Engineer: The target is a galectin from Diprotodontia, possibly a single domain of it: MPQNMYIQELDLHHGALIKIKGDILPNASVFKINLGKDQQKLGFHYNARFNYYGDLHTIICNDLSEARWGTEQRERNFPYVKGTTVEICISFEETAYKVTTHDGYEFTFPNRLQLEKLEFASFQGDFNVRKVDFD

The starting binder is a nanobody: QVQLVESGGGLVQAGGSLRLSCAASGFTDSNYTMHWYRQAPGKEREWVAAIDMGYGDTHYADSVKGRFTISRDNAKNTVYLQMNSLKPEDTAVYYCNVDTDFFFPAQGHYWGQGTQVTVSS

Analyst: All structures here are computer models, and the effects on binding are predicted from them rather than measured.

Engineer: Numbering each chain sequentially, the first round makes Asp99Arg + Phe102Tyr in the binder's CDR3 loop. What happens?

Analyst: Predicted affinity falls sharply. In the parent, meaning the best design so far, Asp99 forms a salt bridge with target Lys32 and a hydrogen bond with target Tyr52, while Phe102 rests against target Trp69. The variant has no reliable bound structure. Arginine could repel the lysine, but this round cannot separate the two mutations.

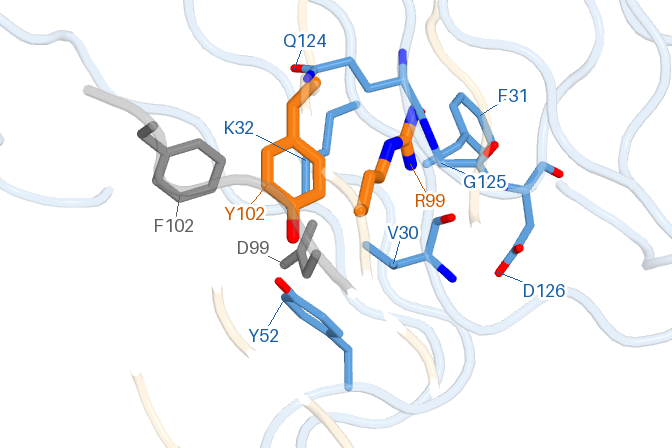
Asp99Arg + Phe102Tyr is overlaid on the parent's pose, with old side chains gray, new ones orange and target residues, including Lys32 and Tyr52, blue. Only one of the repeated predictions is pictured each time, with dashes for its possible hydrogen bonds; the text goes by what most predictions agree on, which may be fewer bonds.

Engineer: What about Gly108Ser, also in CDR3?

Analyst: It scores far below the parent. Gly108 only grazes target Asn4 and Tyr6, and with serine the binder cannot be placed with confidence. Such light contacts do not explain the loss. The loop may need a backbone shape that glycine adopts more easily than other residues.

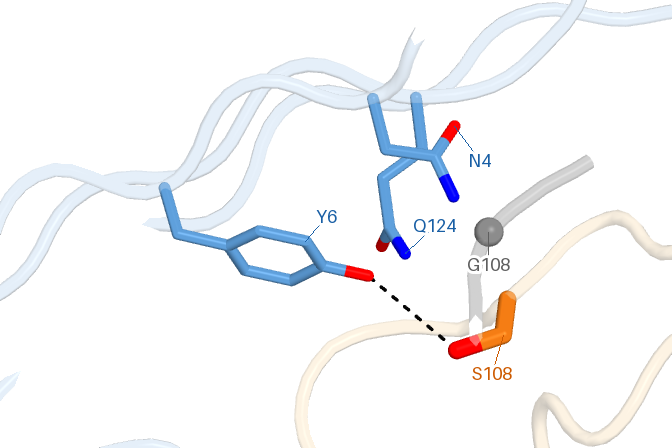
Gly108Ser is shown with target Asn4, Tyr6 and Gln124.

Engineer: How does Phe103Gly + Gln107Leu fare in the same loop?

Analyst: Predicted affinity rises, and this becomes the parent. Phe103 lies against target Ala67, whereas Gly103 just brushes target Gln39. Leu107, like the glutamine it replaces, hardly touches target Asn4 and Tyr6. Meanwhile, binder Asp101 takes over from Phe102 against target Trp69. The benefit may come from the loop settling differently, though neither mutation can be credited alone.

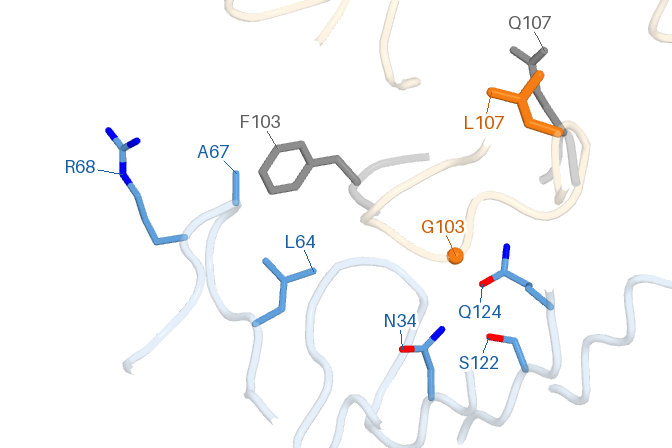
Phe103Gly + Gln107Leu appears with target Leu64, Ala67, Arg68 and Gln124.

Engineer: And Thr100Ser, earlier in CDR3?

Analyst: That is expected to enhance affinity, so it is carried forward. Threonine makes marginal contact with target Gln124, and serine with target Lys32 and Gln124, which is too little to explain the gain. Serine keeps the hydroxyl but drops a methyl group, perhaps easing a constraint on the backbone.

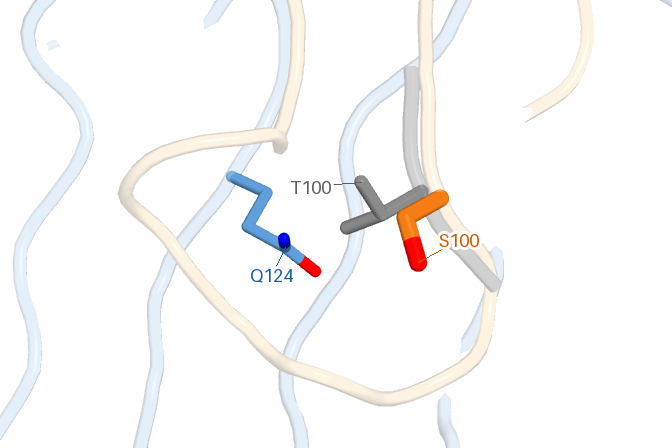
Thr100Ser is drawn beside target Gln124.

Engineer: What does Ser100Asn + His109Phe do to this loop?

Analyst: The pair scores above the parent and replaces it. Position 100 goes from a glancing contact to a backbone hydrogen bond with target Gln124. His109 sits against target Gly125 and hydrogen-bonds to target Asp126. Phe109 gives up that bond but covers target Pro2, Val30, Gly125 and Asp126, and adds a backbone hydrogen bond to target Asn4. Binder Phe102 also returns to target Trp69, and binder Trp111 gains packing on target Pro2 and Asp126. A nonpolar ring plausibly suits the proline and valine, but either mutation could drive the gain.

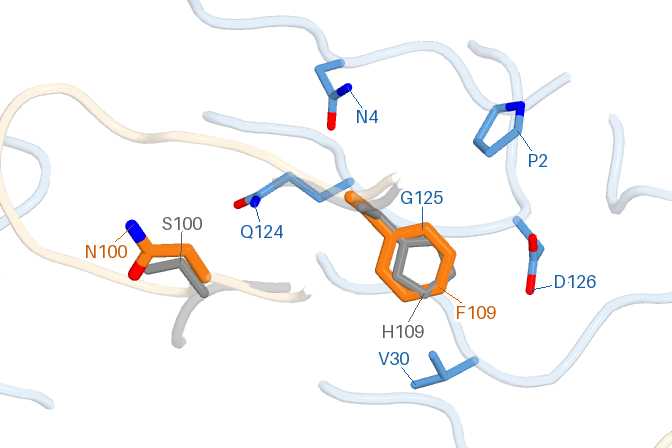
Ser100Asn + His109Phe is shown among target Pro2, Asn4, Val30, Gln124, Gly125 and Asp126.

Engineer: What comes of Asp99His + Phe102Asn?

Analyst: Predicted affinity falls a long way. His99 keeps the contacts with target Tyr52, but has only a hydrogen bond to target Lys32 where aspartate has a salt bridge. Phe102 covers target Leu64 and Trp69, while the smaller, polar asparagine merely skims target Gln39, Gln40 and Leu64. Binder Asn100 also loses its backbone bond. Losing the charge pair, the hydrophobic contact or both could account for the drop.

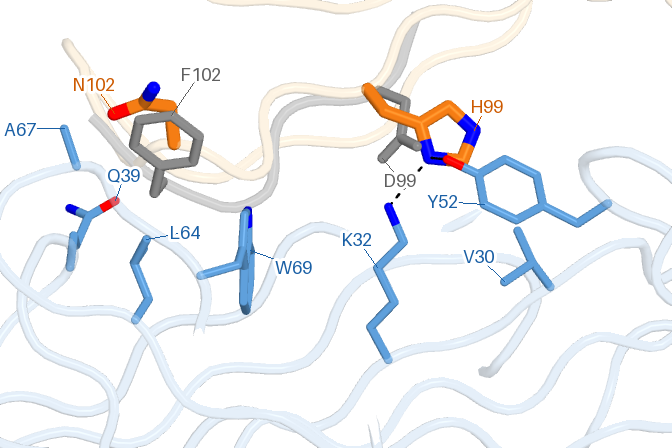
Asp99His + Phe102Asn appears with target Lys32, Tyr52, Leu64 and Trp69.

Engineer: How about Asp99Arg + Ala106Asp, both in CDR3?

Analyst: This is expected to reduce affinity greatly. The parent has Asp99 paired with target Lys32 and Ala106 against target Tyr6, but the variant's placement is too uncertain to read contacts from. Arginine would again bring like charges together, and aspartate could be costly to strip of water beside an aromatic ring.

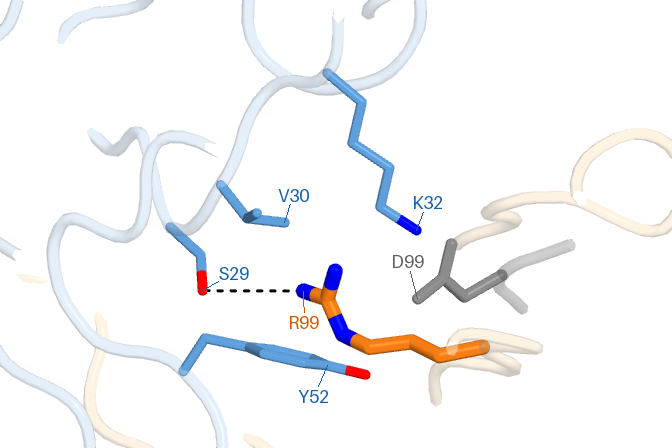
Asp99Arg is drawn with target Ser29, Val30, Lys32 and Tyr52.

Engineer: Where does Gly103Ser + Ala106Gly land?

Analyst: It scores above the parent, and both mutations are kept. Position 103 still only brushes target Gln39 and Gln40, and Gly106 loses alanine's contact with target Tyr6. The new contacts come from their neighbours: Phe104 settles against target Tyr6 and Gln39, and Phe102 gains a backbone hydrogen bond to target Gln40, although Phe109 leaves target Pro2. Moving the flexible glycine along the loop may let those neighbours fit better.

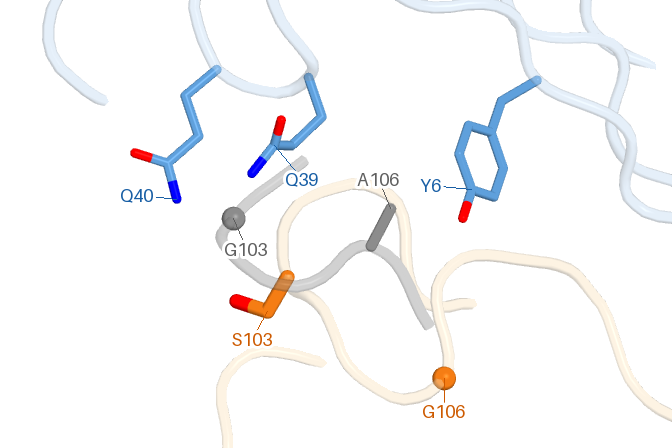
Gly103Ser + Ala106Gly is shown near target Tyr6, Gln39 and Gln40.

Engineer: What does Asp99Asn do by itself?

Analyst: Predicted affinity falls steeply. Aspartate bonds to target Lys32 and Tyr52, while the asparagine variant yields no trustworthy binding arrangement. Asparagine is nearly the same size and can still hydrogen-bond, but it is neutral. That points to the negative charge as the important feature.

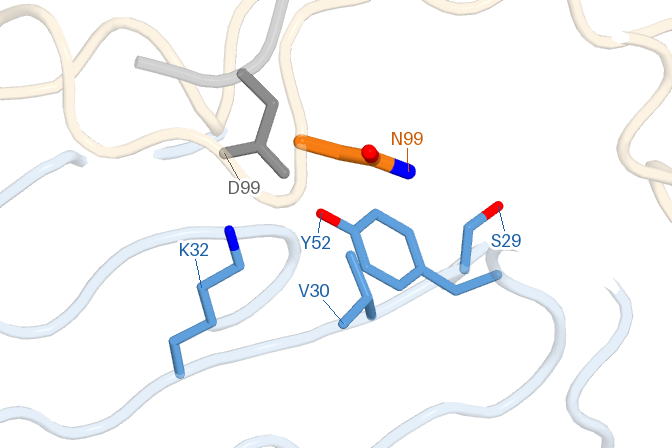
Asp99Asn is laid onto the parent's pose beside target Ser29, Val30, Lys32 and Tyr52.

Engineer: And Leu107Gln + Phe109Tyr?

Analyst: Together they score below the parent. Leu107 by now leans on target Gln39, whereas glutamine finds no lasting partner. Tyr109 retains phenylalanine's contacts, reaches target Pro2 and hydrogen-bonds to target Asp126. Elsewhere, binder Phe102 loses target Trp69, binder Pro105 gains target Tyr6 and Ser122, and hydrogen bonding to target Asn51 passes from binder Tyr37 to Trp47. These exchanges reveal no single cause, but they show that an added hydrogen bond need not improve a design.

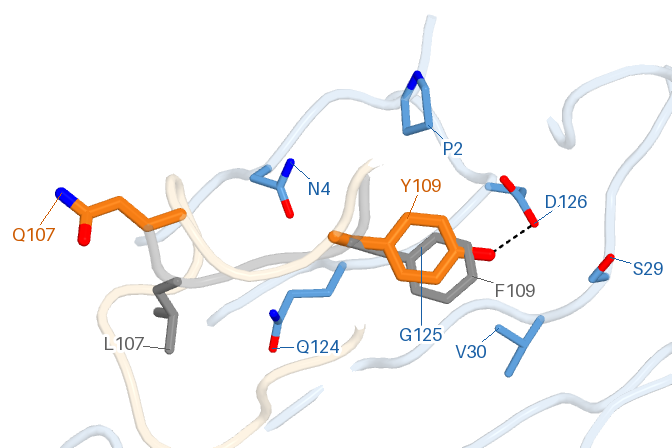
Leu107Gln + Phe109Tyr appears with target Pro2, Asn4, Val30, Gly125 and Asp126.

Engineer: What is the result of Asp99Trp + Phe109Asn?

Analyst: It is expected to reduce affinity severely, and no dependable complex emerges. Tryptophan cannot replace aspartate's salt bridge to target Lys32, and asparagine lacks the ring that covers target Val30, Gly125 and Asp126. Either loss could be responsible.

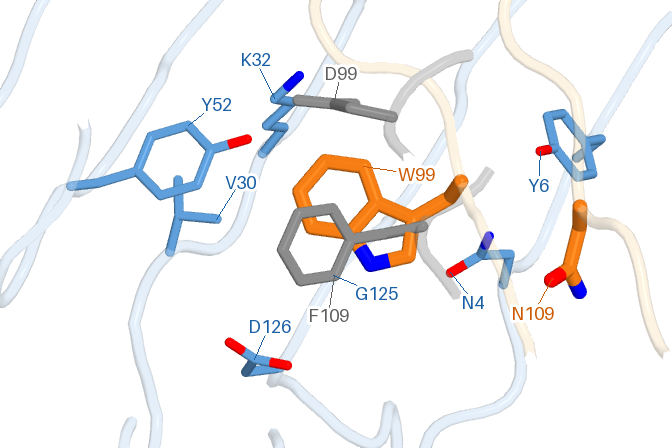
Asp99Trp + Phe109Asn is drawn with target Val30, Lys32, Tyr52, Gly125 and Asp126.

Engineer: How does Gly108Arg + Phe109Leu compare?

Analyst: It scores far below the parent. Gly108 lies lightly against target Asn4 and Gln124, next to the patch that binder Phe109 covers. The variant has no convincing pose, so I can only infer that replacing glycine disturbs the loop, that leucine is a poor substitute for a flat ring, or both.

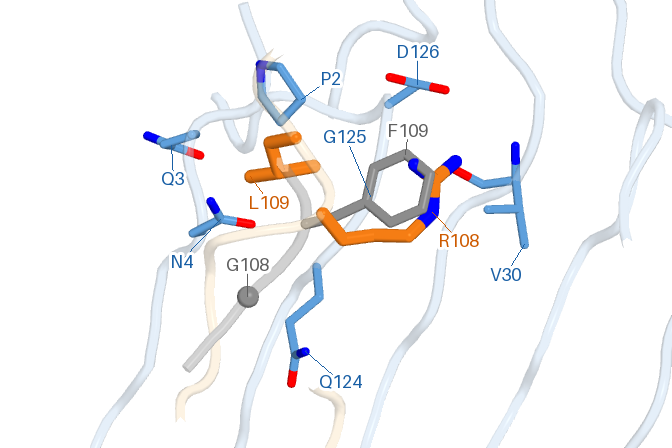
Gly108Arg + Phe109Leu is overlaid on the parent's pose near target Asn4, Val30, Gln124 and Asp126.

Engineer: What happens with Asn100Thr, which restores the starting residue?

Analyst: Predicted affinity falls. Asn100 only grazes target Gln124 in this parent, and threonine makes a backbone hydrogen bond to it, while binder Phe109 regains target Pro2. However, binder Phe102 loses its bond to target Gln40, and binder Leu107 comes away from target Gln39. Threonine has now scored below both serine and asparagine, suggesting that its branching next to the backbone suits this loop less well.

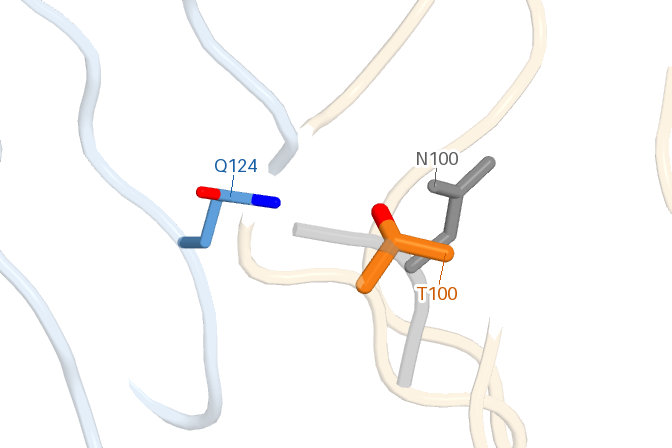
Asn100Thr is shown beside target Gln124.

Engineer: And the round with Gly108Thr + Phe109Leu?

Analyst: There is a large fall in predicted affinity. Thr108, like glycine, makes only faint contacts, now with target Pro2, Gln3 and Asn4. Leu109 keeps target Gly125 but loses Val30, Asp126 and the backbone bond to Asn4. Binder Leu107 trades target Gln39 for a backbone bond to that asparagine, and binder Tyr110 reaches target Met1. Hydrogen bonds from binder Arg45 to target Asn27 and from binder Phe102 to target Gln40 disappear, so the disturbance seems to spread beyond the mutated pair.

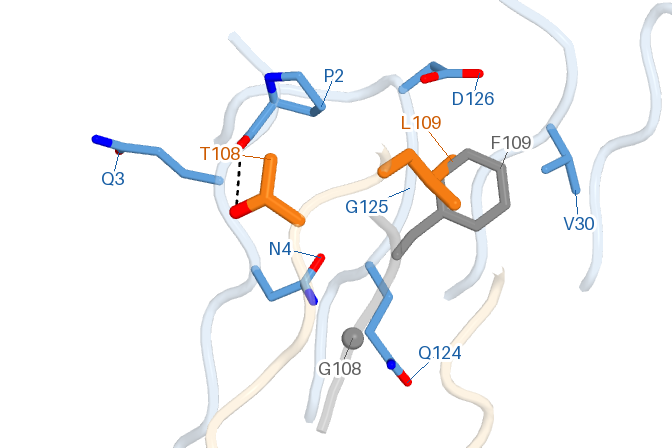
Gly108Thr + Phe109Leu appears with target Pro2, Gln3, Asn4, Val30, Gly125 and Asp126.

Engineer: What about Thr33Leu + Gly108Leu, in CDR1 and CDR3?

Analyst: The pair is expected to reduce affinity. Thr33 skims target Tyr53, Leu33 skims both Tyr52 and Tyr53, and position 108 keeps its slight contacts with target Asn4 and Gln124. Binder Leu107 shifts from target Gln39 to Asn4 and Met5, and binder Trp47 gains target Tyr52. Binder Phe104 loses target Tyr6, and binder Phe102 its bond to target Gln40. The fall is milder than with the smaller serine at 108, albeit in a different background, so bulk alone is an unlikely explanation.

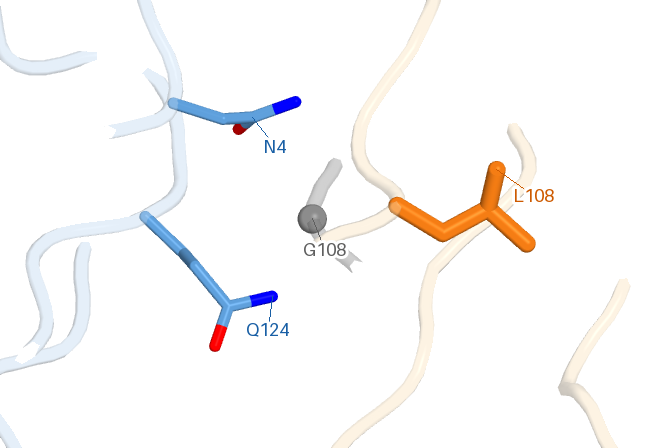
Gly108Leu is drawn with target Asn4 and Gln124.

Engineer: Which design is best overall?

Analyst: The parent established in round eight, whose predicted affinity is far above the start's and whose interface is modelled with confidence. It carries Thr100Asn + Phe103Ser + Ala106Gly + Gln107Leu + His109Phe, giving this sequence: QVQLVESGGGLVQAGGSLRLSCAASGFTDSNYTMHWYRQAPGKEREWVAAIDMGYGDTHYADSVKGRFTISRDNAKNTVYLQMNSLKPEDTAVYYCNVDNDFSFPGLGFYWGQGTQVTVSS

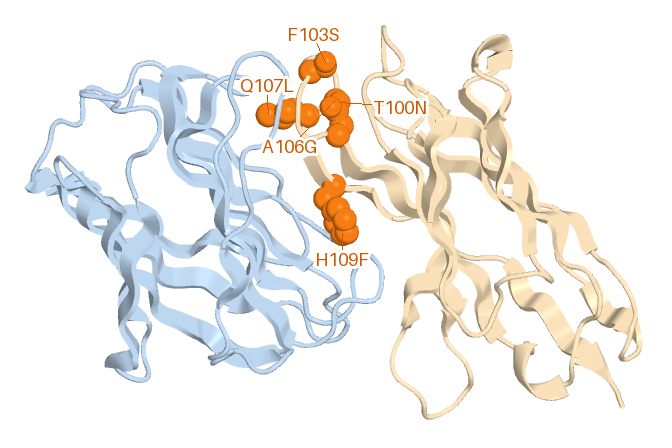
The whole final complex shows the target in pale blue, the binder in pale orange and side chains that differ from the start as orange spheres.

Engineer: So what does this target want from a binder?

Analyst: The predictions favor a negative charge at binder position 99, facing target Lys32, which also pairs with binder Asp101 in the final model. They favor hydrophobic side chains along CDR3: Phe102 on target Leu64 and Trp69, Phe104 on target Tyr6 and Gln39, Leu107 on target Gln39, and Phe109 across target Val30, Gly125 and Asp126. None of these hydrophobic residues is mutated alone, so their individual worth is less certain.

The rest of the modelled interface is untested by mutation. Binder His35, Trp47, Ala50 and His59 surround target Tyr53, binder Gln39 and Arg45 hydrogen-bond to target Asn27, and binder Glu44 pairs with target Lys82. Binder Tyr37 and Trp111 bond to target Asn51 and Asp126, respectively.

Residues that scarcely touch the target matter too, probably by shaping the loop. The predictions favor Gly108, asparagine or serine over threonine at 100, and Ser103 together with Gly106. They argue against neutralizing or reversing the charge at 99, against replacing Gly108 and, more tentatively, against giving up the phenylalanines at 102 and 109.